Designing a minibinder against MbtK

The target is the lysine N-acyltransferase MbtK from Actinomycetes.

Target sequence: MPDRAPATPATGRGSLTFRPLVRADFPLLLTWLRAPHVRAWWRGGPTTLDGVEREYGPQVDGTDPTRCFVLHLDGTPIGLFQCYRHADNPDWDRAVGVPAAAGLDYLIGEPDRCGAGIGSAAITAFTATMFGLYPEVDAIVSVPQRDNRPSCRVLEKAGFTLLEERLVDSDDPSDSGVSAIYALRRTAPPAG

Starting binder sequence: MSEDLKRFLEKYKSPEVKRIIAEAYNYEEARGKENGYALLGAEFIVDEETGEFTMTAEFDLDN

Folding the sequences together gives this model.
């Protein structure tokens, strides 16, 4: 038996680690991508290990500029976070229509370990890093389906503002239906 | 740039890596608490040759 149980924060405190995705993570990532709660919203994701390699291998190798990280809560892997420049994805950039933006996509593979508070803390930490990675970017954008209420709620708690809800022109099945376009700006609007 | 951040950055060699960390730190300092969570600090472990990094953040949901 392992001598260590997965950590659940007993006091509301914890440690979130974002580790670069490596090929050793691909079997776990596949398990998450096949899970019904992920499949409900990540409909275009691969469902075989060969598919995971095809989609994520170039990101691991650095030939695709999208960056992926495995999120760990107190040492336990619980999800995947992706970031990318909209400028590197011109069809998406045009479809979303937010200038000077970077994109954030994420999934939580272990929802029983991750309440909305932990999700919002993770997004807050990751977006701070994204503004460091992309110094030319004025806004971080995330585009869940409108009906994905937990994701919308988590983004709002992390300080994202809803810009609009609409159909977005995309070939990705995960973008079918009405999308909620959320943005987090680098600088806060003036108080008042 | 604060003196604390300047000293923290001395352990990194690449100017590009230093810039990335400084921008993230300054954003967190300016905006972290406005998002409803106290980030108690962040640590970066960086491959200086590739710029690849692991980031660890401490959080407190009660702040």
């Amino acid at each position: 038996m392992p001598d260590r149980a997965p950590a659940t924060p007993a006091t509301g405190r914890g440690s979130l680690t974002f580790r670069p995705l490596v090929r050793a993570d691909f079997p776990l990532l596949l398990t998450w991508l096949r899970a019904p709660h992920v499949r409900a919203w990540w409909r275009g994701g691969p469902t075989t290990l060969d598919g995971v390699e095809r989609e994520y291998g170039p990101q691991v190798d650095g030939t695709d500029p999208t960056r992926c990280f495995v999120l760990h809560l107190d040492g336990t892997p619980i999800g995947l976070f992706q970031c990318y420049r909209h400028a590197d994805n011109p069809d998406w950039d045009r479809a979303v229509g937010v200038p000077a933006a970077a994109g954030l996509d994420y999934l939580i593979g272990e929802p029983d370990r991750c309440g909305a508070g932990i999700g919002s803390a993770a997004i807050t930490a990751f977006t701070a890093t994204m503004f460091g990675l992309y110094p030319e970017v004025d806004a971080i954008v995330s585009v869940p389906q409108r009906d994905n209420r937990p994701s919308c709620r988590v983004l709002e708690k992390a300080g994202f503002t809803l810009l609009e809800e609409r159909l977005v022109d995309s070939d990705d099945p995960s973008d079918s239906g009405v999308s909620a376009i959320y943005a987090l700006r680098r600088t806060a609007p003036p108080a008042g | 740039m604060s003196e604390d951040l300047k000293r923290f950055l001395e352990k990194y060699k690449s100017p590009e890596v230093k810039r990335i960390i400084a921008e993230a730190y300054n954003y967190e300092e300016a905006r972290g608490k406005e998002n409803g969570y106290a980030l108690l600090g962040a640590e970066f472990i960086v491959d200086e040759e590739t710029g690849e990094f692991t980031m660890t953040a401490e959080f407190d949901l009660d702040n």

All structures and changes in binding described here are computed predictions, not measurements.

Would the binder mutation G32A be a gain or a loss for binding?

Prediction: A large loss. G32, in the binder's second helix, has no lasting contact with the target, yet with alanine there the binder cannot be placed reliably. Perhaps the fold has no room for an added methyl group, but the contacts do not show why. The starting design remains the parent, the best design so far.

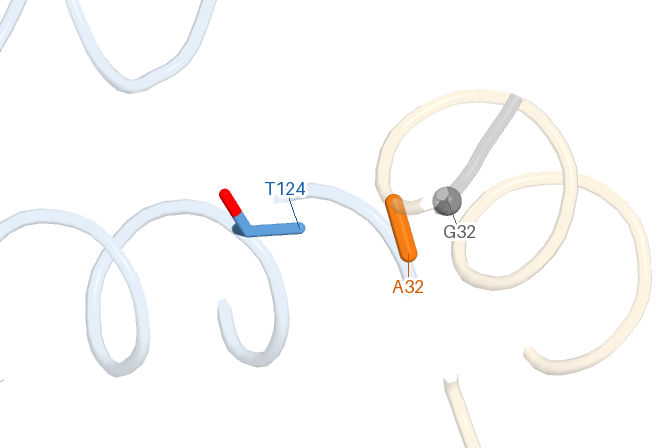
G32A overlaid on the parent's pose near target T124, with the old side chain gray, the new one orange and target residues blue. Each close-up shows one of several predicted models, with close polar atoms joined by dashes; some don't hold up in repeat predictions, and the text doesn't count them.

Is the variant with Y27E, E28L and Y37L worth synthesizing for tighter binding?

Prediction: Yes, it likely binds far better. Like the tyrosine, E27 lies against target A128, F131 and R186, but it adds hydrogen bonds to target T187. Where E28 only grazed target A128, L28 rests on target A125 and A128, a nonpolar patch that plausibly suits leucine better than a charge. L37 keeps target A121 and trades S120 for T124. Binder R31 and N35 also gain contacts, while F59 loses some. No mutation can be credited alone, and all three pass into the new parent.

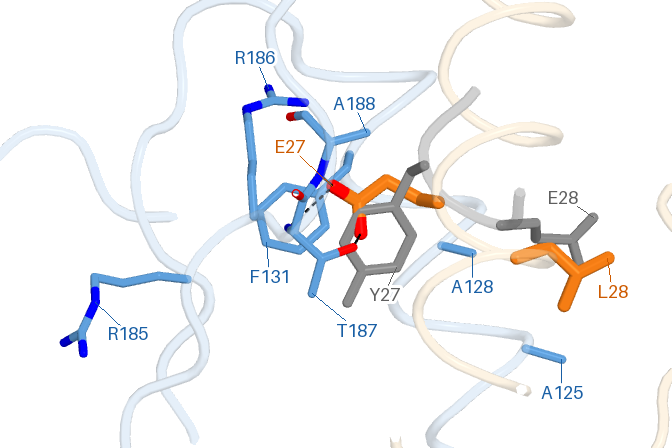
Y27E and E28L beside target A125, A128, F131, R186 and T187.

Do N35D, A57E and L61V leave the target bound more firmly than the parent does?

Prediction: No, far less firmly. The binder shifts, and D35 loses the hydrogen bonds that asparagine made to target T124 and the A158 backbone, possibly because aspartate lacks the amide's donor. The backbone at binder position 57 pairs with target G14 instead of L16, and V61 meets target A10 where leucine met G14 and I118. The mutations cannot be judged separately, and none is kept.

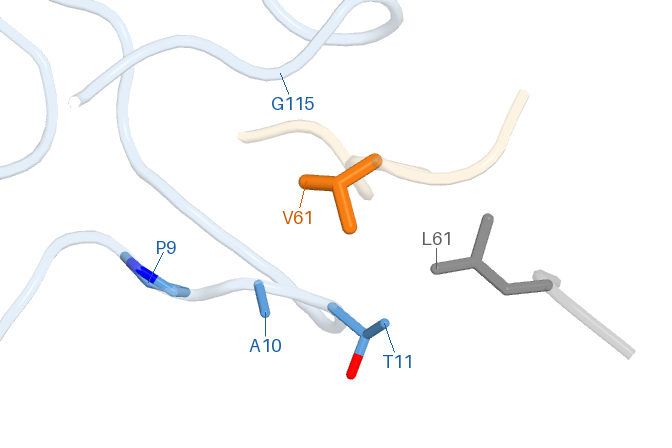
L61V near target P9, A10 and T11, with the parent overlaid on the new pose.

Would L61A be a gain or a loss?

Prediction: A loss. A61 forms a backbone hydrogen bond with target G12 but gives up leucine's packing against target G14 and I118, and binder E58 and F59 lose contacts too. A longer nonpolar side chain seems to anchor this loop, so leucine stays.

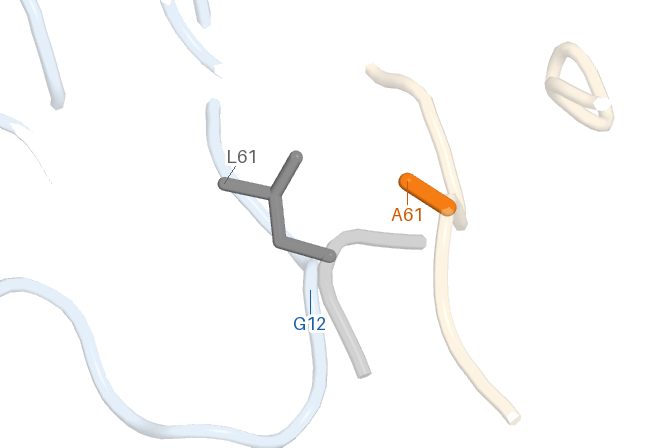
L61A near target G12, with the parent overlaid on the new pose.

Is a variant carrying F53V, M55Y and T56I worth making?

Prediction: No, it probably binds far worse. In the parent's second strand, F53 touches target T129 and L133, M55 pairs with the backbone of target F18 and packs against F18 and A125, and T56 hydrogen-bonds to target T17. The variant yields no dependable pose. Crowding by tyrosine or removal of the threonine hydroxyl could contribute, but neither is tested alone. The parent stands.

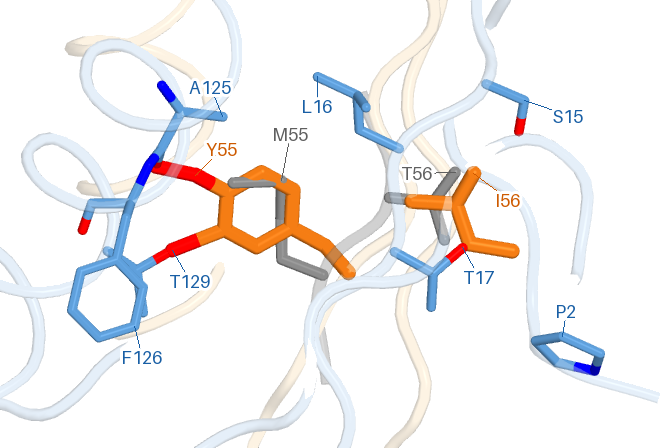
M55Y and T56I with target L16, T17, A125, F126 and T129.

Does E58L make the binder hold the target more firmly?

Prediction: No, about as firmly. Leucine keeps the contact with target S15 but loses glutamate's packing and salt bridge with target R13. That charge pair appears to add little, as is common near solvent. The mutation is not carried forward.

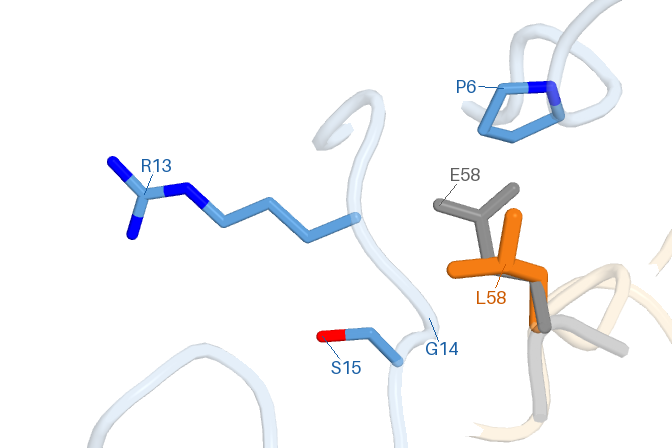
E58L beside target R13, G14 and S15.

Would E27F, A30H and D62W together help or hurt binding?

Prediction: They hurt it greatly. F27 still lies against target A128 and F131, but it loses R186 and the hydrogen bonds to T187. H30 only brushes target T187, where alanine sat snugly. W62 reaches target A10, T11 and G12, which aspartate did not steadily engage. These new contacts apparently cannot offset the losses along the helix, though blame cannot be pinned on one mutation. All are dropped.

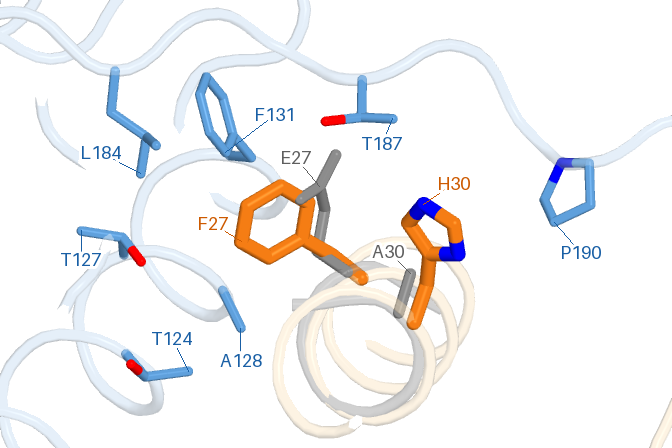
E27F and A30H near target A128, F131 and T187.

If tighter binding is the goal, is the combination of E34H, L61V and D62M worth synthesizing?

Prediction: No, it is expected to bind far worse. H34 loses glutamate's faint touch on target T187, and M62, like aspartate, finds no stable partner. V61 exchanges packing on target G14 and I118 for a backbone bond to G12, while binder E58 and F59 lose contacts. The resemblance to L61A suggests that removing leucine is part of the cost. The parent is unchanged.

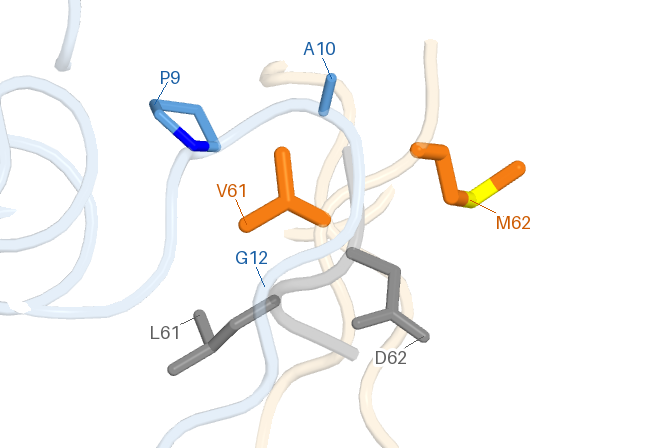
L61V and D62M near target P9, A10 and G12, with the parent overlaid on the new pose.

Is the target held more firmly with D62E?

Prediction: No, about as firmly. Glutamate keeps the charge and reaches just far enough to graze target G12, where aspartate had no persistent contact. So light a touch seems not to matter, and D62 stays.

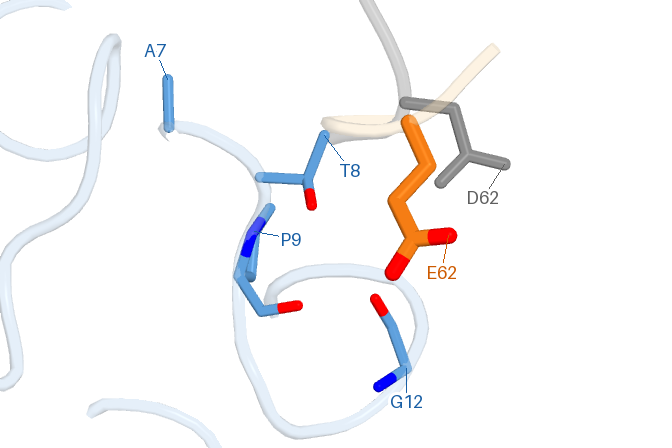
D62E near target A7, T8, P9 and G12.

Would F53I be a gain or a loss?

Prediction: A gain. Phenylalanine lay against target T129 and L133, whereas isoleucine meets F69 in a target strand. Its branched, nonpolar side chain may fit there better, and isoleucine generally favors strands such as the one it occupies in the binder. F53I joins the parent.

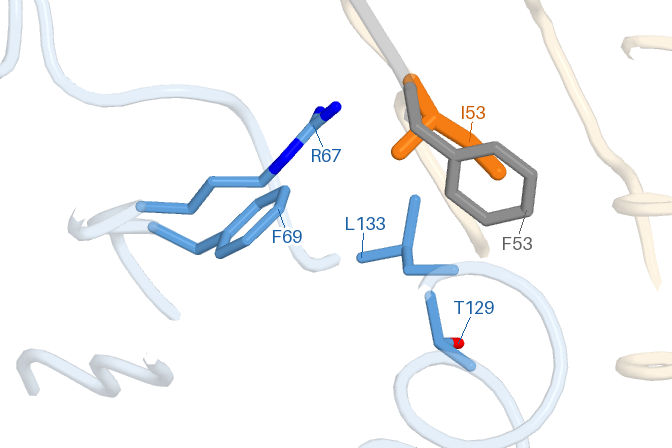
F53I among target R67, F69, T129 and L133.

Does the F8Q variant merit synthesis as a tighter binder?

Prediction: Yes, it likely binds better. Position 8 is in the binder's first helix, and neither residue keeps contact with the target. Elsewhere, L28 gains target T124 and L61 gains target A10 and T11, while T56 loses its packing on target T17. The effect is presumably indirect, and the contacts leave its cause open. F8Q is carried forward.

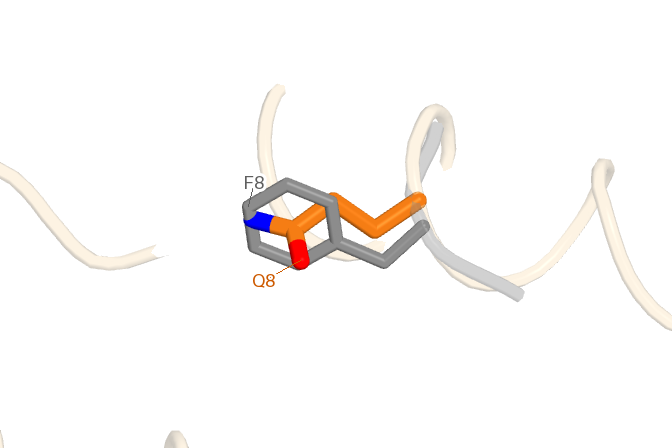
F8Q, with no target residue near enough to be drawn.

Does N35H give a firmer hold than the parent has?

Prediction: No, a less firm one. Histidine still touches target A158 but loses the hydrogen bonds to its backbone and to target T124, and binder R31 loses some packing. The ring probably cannot reproduce the amide's geometry. Aspartate lost the same bonds earlier, and asparagine stays.

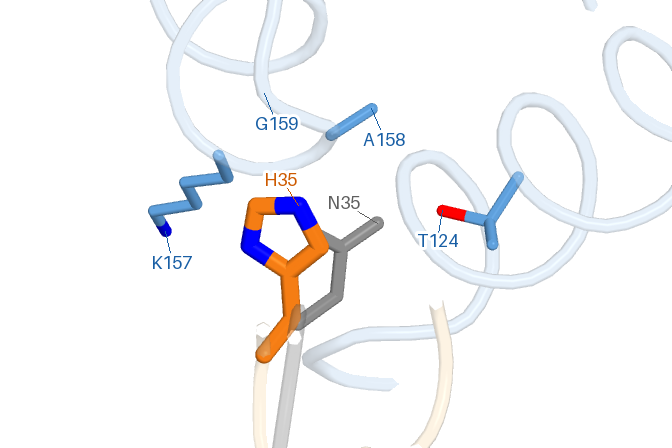
N35H beside target T124, K157, A158 and G159.

Would A30V strengthen or weaken binding?

Prediction: Neither one. Both side chains rest against target T187. Binder E23 gains a contact while E27, R31 and M55 lose some packing, so the extra bulk seems to bring no net benefit. Alanine is retained.

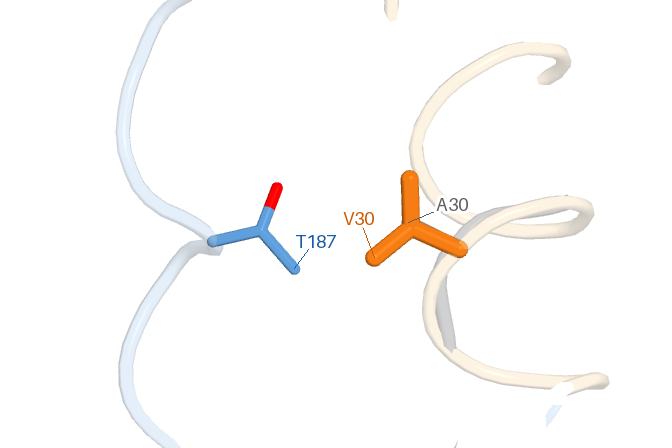
A30V beside target T187.

Is E58W worth making in pursuit of tighter binding?

Prediction: Probably not; binding looks unchanged. Tryptophan trades the salt bridge with target R13 for contact with target S15. As with leucine here, the charge seems dispensable and a nonpolar replacement offers no advantage. E58 remains.

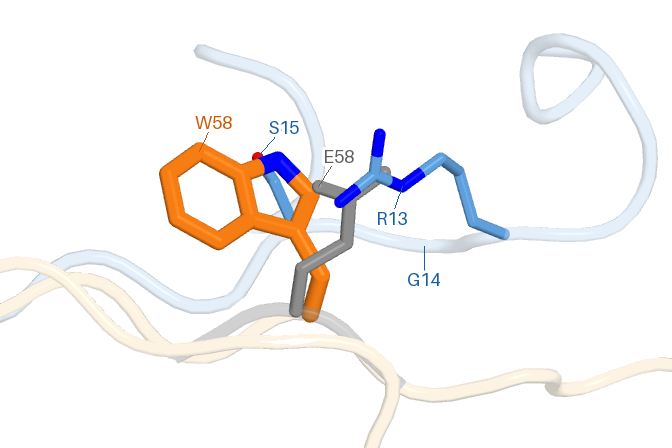
E58W beside target R13, G14 and S15.

Does R31F leave the target bound more firmly than the parent does?

Prediction: No, far less firmly. Phenylalanine preserves the packing on target T124, L184 and T187, but cannot donate arginine's hydrogen bond to the backbone of target R185. Binder L61 also loses target A10 and T11. Bulk alone appears insufficient at this helix position, and R31 stays.

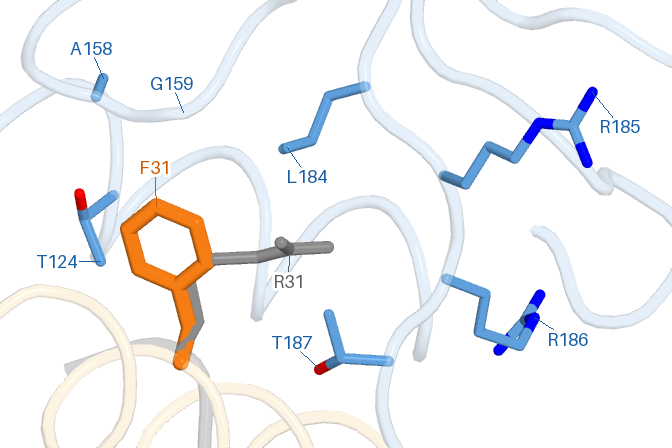
R31F among target T124, L184, R185 and T187.

Would E23I be a gain or a loss for binding?

Prediction: Neither one. In the binder's second helix, glutamate forms a salt bridge with target R186, whereas isoleucine leans on target F131 and G132. The new packing may roughly offset the missing charge pair. E23 is kept.

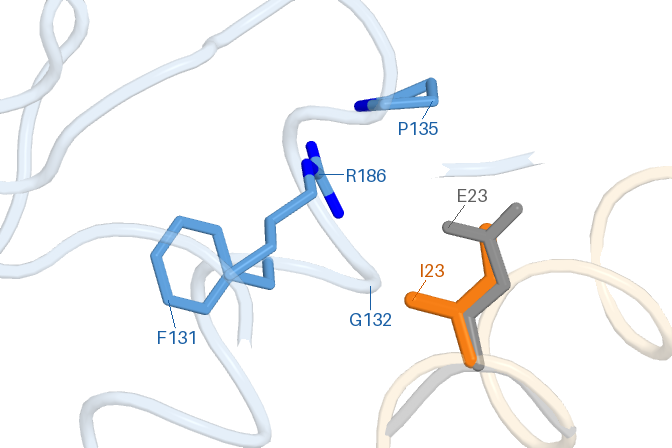
E23I near target F131, G132 and R186.

The best design overall carries F8Q, Y27E, E28L, Y37L and F53I, and is predicted to bind far better than the starting design.

Final binder sequence: MSEDLKRQLEKYKSPEVKRIIAEAYNELEARGKENGLALLGAEFIVDEETGEITMTAEFDLDN

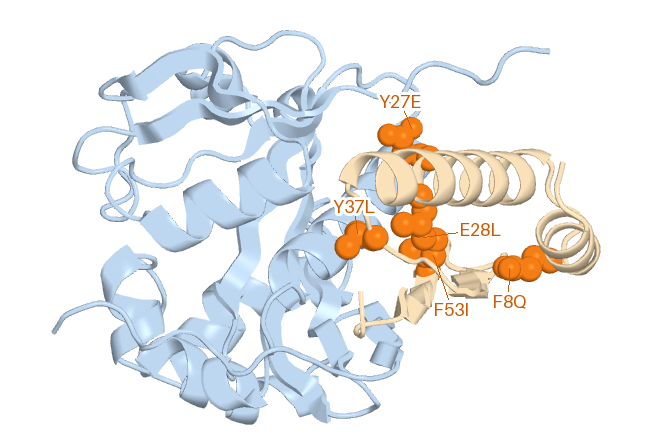
The whole final complex, with the target pale blue, the binder pale orange and side chains that differ from the start as orange spheres.

The predictions favor a binder that grips MbtK with a helix and a strand. Along the helix, they favor hydrogen-bonding side chains: arginine at 31 for the target R185 backbone, and asparagine at 35 for target T124 and A158. Glutamate at 27, bonding to target T187, and leucines at 28 and 37, covering the target helix from A121 to A128, are supported as a group. The binder's strand pairs with the backbone of target G14, L16 and F18, and does best with nonpolar anchors at its ends: isoleucine at 53 against target F69, and leucine at 61 against target G14 and I118. Away from the interface, glutamine is preferred to phenylalanine at 8.

The predictions argue against alanine at binder position 32, shorter side chains at 61, and rings that sacrifice hydrogen bonds at 31 or 35, and possibly at 27. Changing 53, 55 and 56 together to valine, tyrosine and isoleucine is also disfavored. Positions 23, 30, 58 and 62 tolerate the single mutations tried, without predicted gain.